# Recognizing the DNA-binding domain of a bacterial methyltransferase

A tyrosine projects from a helix at the center of this site, with a phenylalanine to one side and an arginine-bearing loop to the other. The target is a bacterial methylated-DNA-[protein]-cysteine S-methyltransferase DNA binding domain-containing protein, and the binder is a 63-residue minibinder. Every structure here is modeled, and every binding outcome is a prediction from the modeled interface, not a measurement.

Target sequence: MDFSNGESGKGIFETILDVVRSIPCGHVATYGQIAEKVGTPNARLVGYALSGVNSRYDDVPWHRVINRLGKISVRPSGGMYLQKELLISEGIRFDSEGRVDLEKYGWCVSL

Starting binder: SLSKEEMIRIVERRMIAFLEENDEPLKGLFDDGGGIPESEEAYEAFATMYALAELLFEILELQ

This is the structural model for those sequences.
């Protein structure tokens, strides 16, 4: 069977969504980690792909993607407050500067 | 005629090209440790990228 990705029409956005679906509850990944796994140099493209997900896809845990500083990115819609609440509900702790400990909660895709 | 997959690739290539053409106004967002766009140019570039992403999701939802 043909298991080739991207050669038969699956685009970067769909691939990003699939990778993000794999992030387990209680863990986070950075935009750069997702970009690397997808094979795009554009971490910002990951951010834009995920910006429209909340209103469209119930099964994509967009809230589990944060920036490389361990912080939630500011969103024009104010969605960062929802994102923080969702992560807290999954057992993730934020420090006094709003950072998540990436060593503790990071998704270890390269073990 | 264009297939759904061809339309997706066109919009994705447009978004990548726009990111490269607008690196300066768009830098600092997401993994760059970014915050809110601070100039009219940055805000307009940001809005353009969001509009392209919305278009792409609409194409993905076509039957």

The binder's first helix runs past target I12, F13, R44 and L45, and its second covers F13, the central Y48 and R56. The connecting loop reaches target Y31, R68 and V74. Each mutant is compared with the parent, the best design so far. All swaps are in the binder, and target residues are marked as such.

## L29->M, F57->Y, L60->M

These swaps are predicted to be beneficial, and the mutant becomes the parent. Binder Y57 stays against target F13 and R56 and adds a hydrogen bond to the backbone of target A49, a plausible source of the gain. Neither methionine finds a new partner.

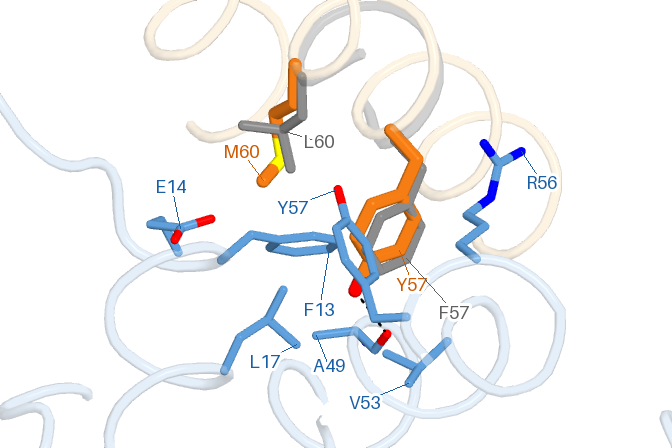
F57->Y and L60->M near target F13, E14, A49 and R56, with old side chains gray, new ones orange and target residues blue. The close-ups each come from a single predicted structure, whose polar contacts are dashed; the text follows the consensus of the predictions, so the two can differ.

## L19->F, K27->R, D31->L

This mutant underperforms badly in silico. D31 hydrogen-bonds to the backbone of target Y31, G32 and R68, which a leucine side chain cannot do. R27 also brings positive charge near target R44. Together these probably outweigh the new contact between F19 and target Y48.

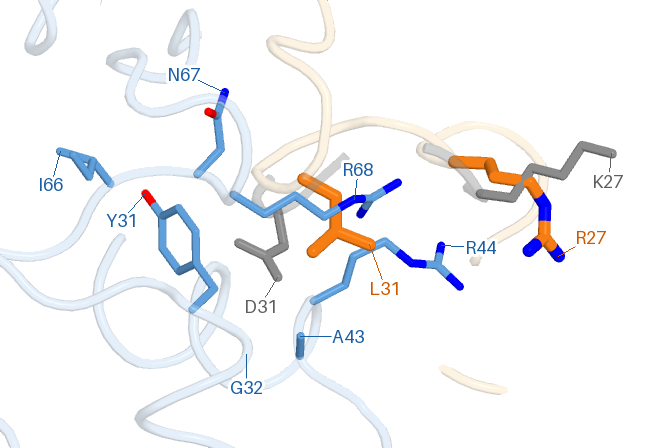
D31->L and K27->R, with target Y31, G32, R44 and R68.

## E5->R, E12->D, Y50->Q

The combination is computed to be strongly unfavorable. E12 bonds to the backbone of target I12 and F13 at the start of a helix, a natural place for a carboxylate. Aspartate loses those bonds, apparently for lack of reach, while Q50 only grazes target S51.

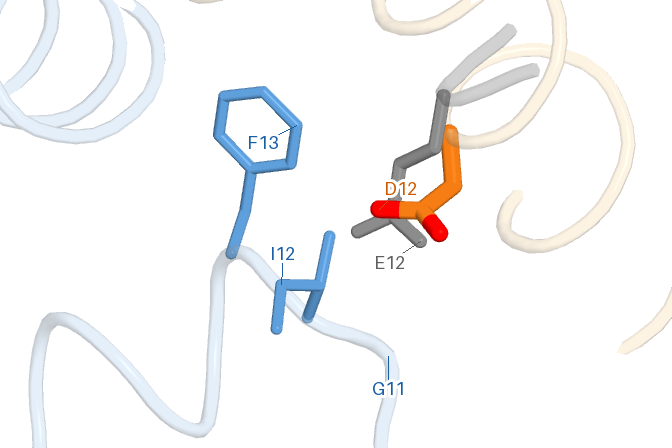
E12->D beside target G11, I12 and F13.

## E6->K, F30->L, M49->K

These swaps are predicted to be severely deleterious. The mutant cannot be placed reliably, so the only clues come from the parent, where F30 and M49 both lean on target Y48. Removing a ring and adding a charge there may spoil the fit.

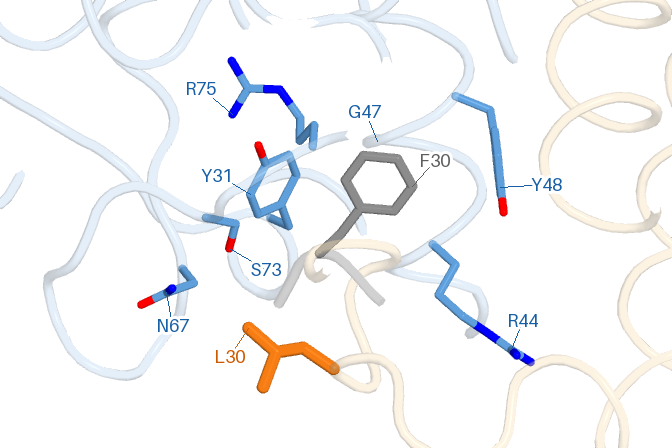
F30->L laid onto the parent's pose, among target Y31, R44, G47 and Y48.

## S1->A, G35->Y, L56->V

This mutant is expected to be a stronger binder and replaces the parent. Where glycine only brushed the target, Y35 forms a main-chain hydrogen bond with target V74, so a less flexible residue may steady the loop. V56 still meets target F13, and A1 has no lasting contact.

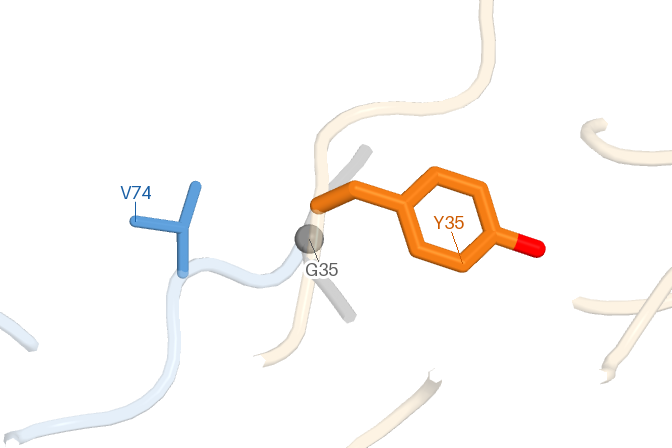
G35->Y beside target V74.

## A17->R, Y35->G, V56->L

The set is predicted to be harmful. It reverses the preceding swaps at 35 and 56, and the main-chain bond to target V74 disappears. Since R17 lies off the interface, this suggests that Y35, V56 or both are useful.

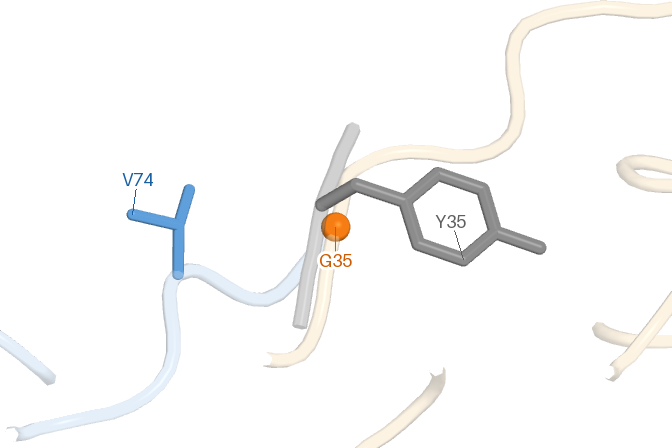
Y35->G beside target V74.

## R13->K, F30->L, M49->Q

In silico, this mutant underperforms by a wide margin. The F30 ring nestles among target Y31, R44, G47, Y48 and R75, whereas leucine scarcely reaches R44. Q49 still meets target Y48 and K13 has no steady partner, making the lost ring the likeliest cause.

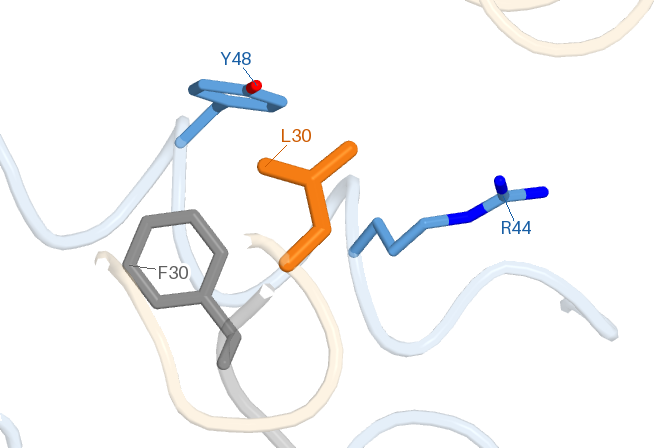
F30->L near target R44 and Y48, with the parent laid onto the mutant's pose.

## F30->A, P37->I, A53->E

A much weaker binder is expected. Alanine vacates the F30 niche, and I37 loses proline's contact with target P76. E53 gains hydrogen bonds to target S51 and G52 but leaves Y48, and the new bonds evidently do not compensate.

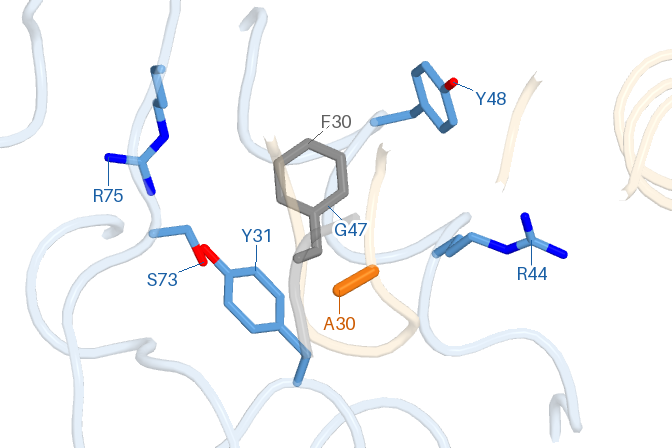
F30->A among target Y31, R44, Y48 and R75.

## F46->D, Y57->L, E58->V

These swaps are computed to be favorable and are carried forward. D46 trades ring contacts with target Y48, P76 and S77 for a hydrogen bond to Y48. Binder Y50 now rests against target Y48 and bonds to S77, a polar rearrangement that may explain the gain. L57 gives up the bond to target A49 but still covers F13, G52 and R56, while position 58 remains peripheral.

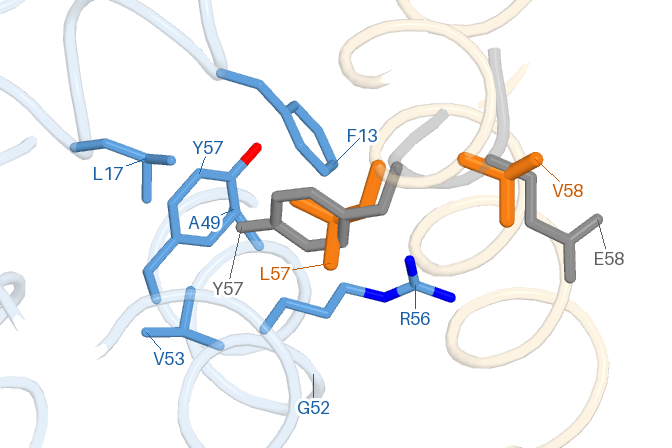
Binder Y57->L and E58->V, with target F13, A49, G52 and R56.

## R9->V, E12->A, Y50->F

The trio is predicted to be very harmful, and no dependable pose emerges. Each swap deletes a hydrogen-bonding group: R9 bonds to target G9, E12 to target I12 and F13, and Y50 to target S77. Their separate costs are unknown.

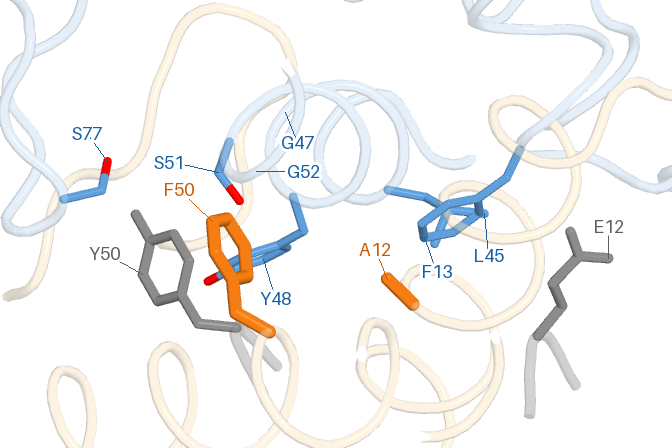
Y50->F and E12->A laid onto the parent's pose, near target F13, Y48, S51 and S77.

## L19->V, L26->Y, D31->T

This mutant is computed to be highly unfavorable. T31 keeps the main-chain bond to target R68 but not the carboxylate's bonds to the target backbone. The shorter V19 also withdraws from target R44 and L45. Added contact between Y26 and target R44 appears to be poor compensation.

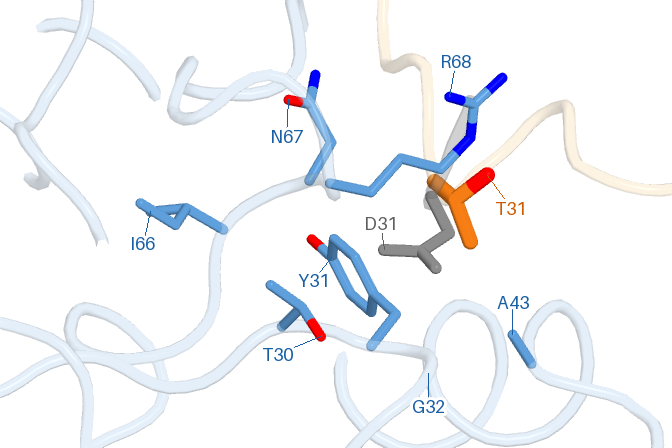
D31->T, with target Y31, G32, A43 and R68.

## D31->I, D32->W, L57->E

The result is expected to be a far weaker binder, and its placement is uncertain. The swaps remove the D31 carboxylate and the D32 salt bridge to target R68, and put a charge where leucine covered target F13. Any of these could contribute.

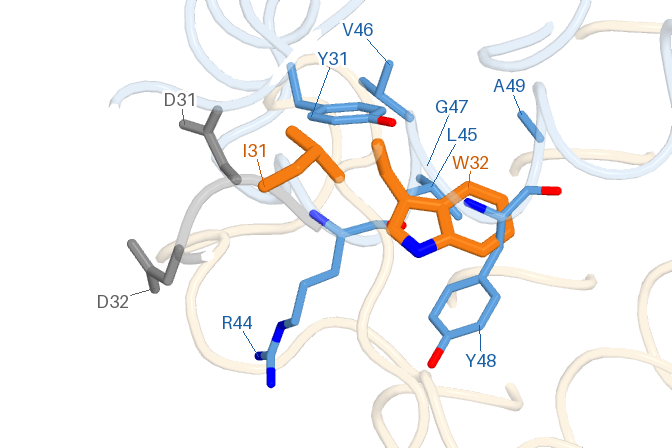
D31->I and D32->W laid onto the parent's pose, with target Y31, R44 and Y48.

## R9->N, E12->M, K27->D

These swaps are predicted to be deleterious. N9 and M12 forfeit the hydrogen bonds to the backbone of target G9, I12 and F13. Methionine does lie against target I12, F13 and L45, and this nonpolar contact may cushion the loss. Position 27 still only skims target R44.

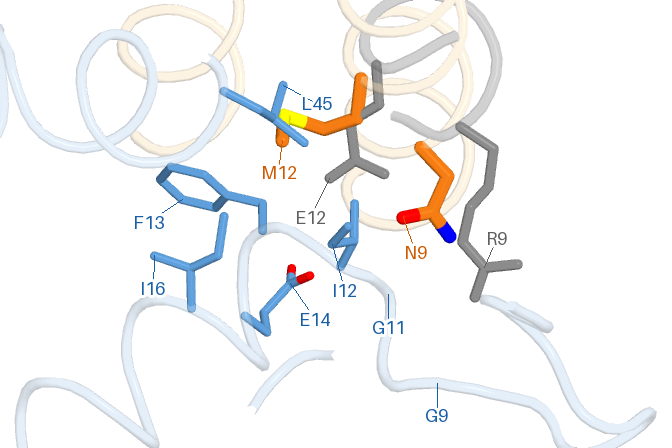
E12->M and R9->N near target G9, I12, F13 and L45.

## F30->L, D31->H, A53->I

The mutant greatly underperforms in silico. L30 retains target R44 and Y48 but loses Y31 and G47, and H31 touches only target A43. The loop thus seems to lose much of its grip, although the shift at position 53 from target F13 toward A49 may also matter.

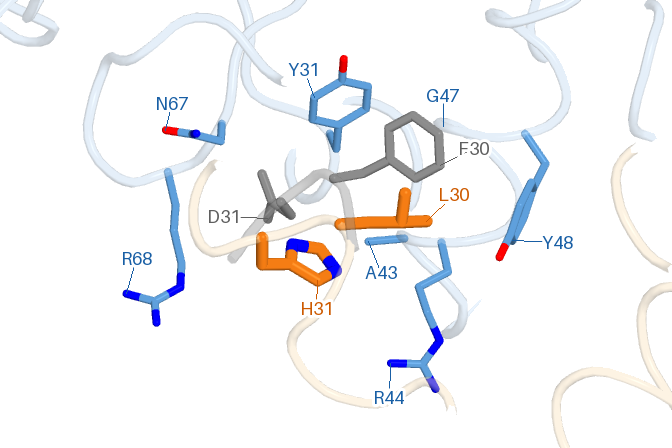
D31->H and F30->L among target Y31, A43, R44 and Y48.

## L26->A, K27->Q, I36->K

This set is predicted to be strongly deleterious. I36 lies along target V74, R75 and P76, whereas lysine makes no lasting contact, perhaps repelled by R75. A26 loses a backbone bond to target R44, and the unchanged F30 and D31 shed contacts too, suggesting a wider disturbance of the loop.

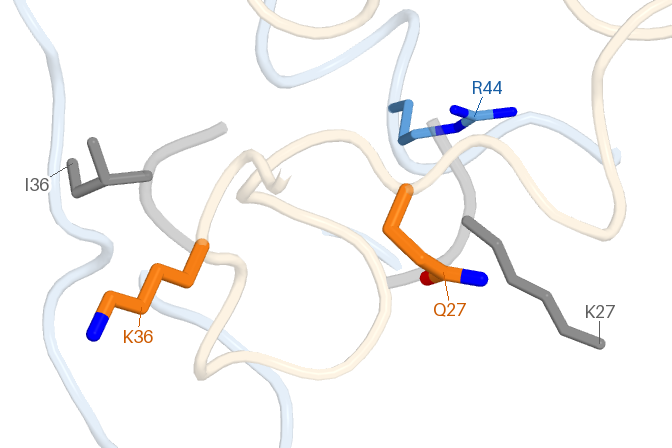
I36->K and K27->Q with target R44, the parent laid onto the mutant's pose.

## G33->Y, V56->I, L57->N

These swaps are computed to be very unfavorable. With tyrosine at 33, the main-chain bonds from positions 33 and 35 to target V74 vanish, so the loop may need glycine's conformational freedom here. Polar N57 also loses target F13 and G52, while I56 stays on F13.

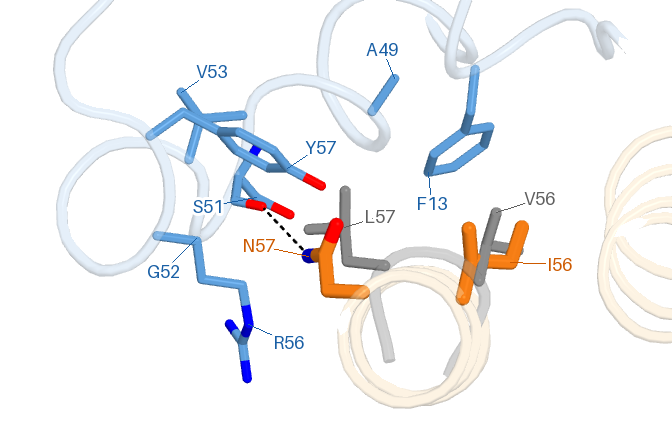
L57->N and V56->I near target F13, G52 and R56.

## D31->E, I36->E, Y50->G

A weaker binder is expected, and the parent stands. E31 preserves the charge but not aspartate's side-chain hydrogen bonds, implying that length matters. E36 and G50 largely abandon their target partners, though a new salt bridge from D46 to target R75 may offset part of the cost.

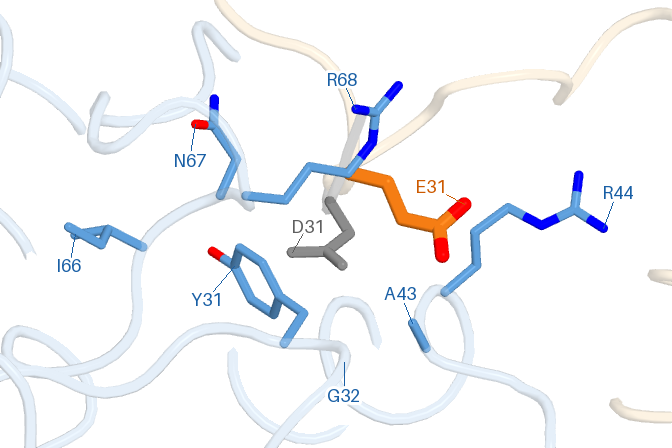
D31->E, with target Y31, G32, A43 and R68.

## The resulting design

The best design is the parent established by F46->D, Y57->L and E58->V, and it far outperforms the starting binder in silico. Relative to the start, it carries S1->A, L29->M, G35->Y, F46->D, L56->V, F57->L, E58->V and L60->M.

Final binder: ALSKEEMIRIVERRMIAFLEENDEPLKGMFDDGGYIPESEEAYEADATMYALAELVLVIMELQ

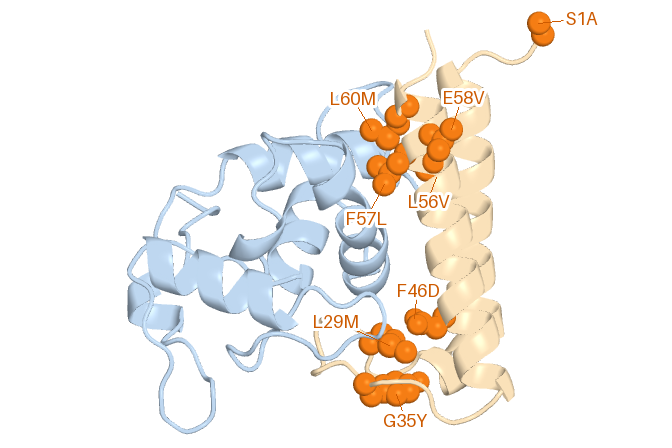
The final complex, with the target pale blue, the binder pale orange and side chains that differ from the start as orange spheres.

## What this target wants from a binder

Because the swaps come in groups, preferences at single positions are inferences. In the binder's loop, the predictions favor a phenylalanine ring at 30, between target Y31 and Y48, and an aspartate at 31 that bonds to the target backbone. Along target V74 to P76, they favor glycine at 33, tyrosine over glycine at 35 and a nonpolar side chain at 36.

On the first helix, they favor R9 and E12, long polar side chains that reach the backbone around target G9 to F13. On the second, they favor hydrophobic residues at 56 and 57 over target F13, with D46 and Y50 hydrogen-bonding to target Y48 and S77. The binder's D23, E54 and E61 pair with target R44 or R56, but are never varied.

The predictions disfavor designs that shrink the ring at 30, place a charge at 36, or put glutamate or asparagine at 57. They also disfavor removing or resizing the acids at 12 and 31, where reach appears to matter as well as charge.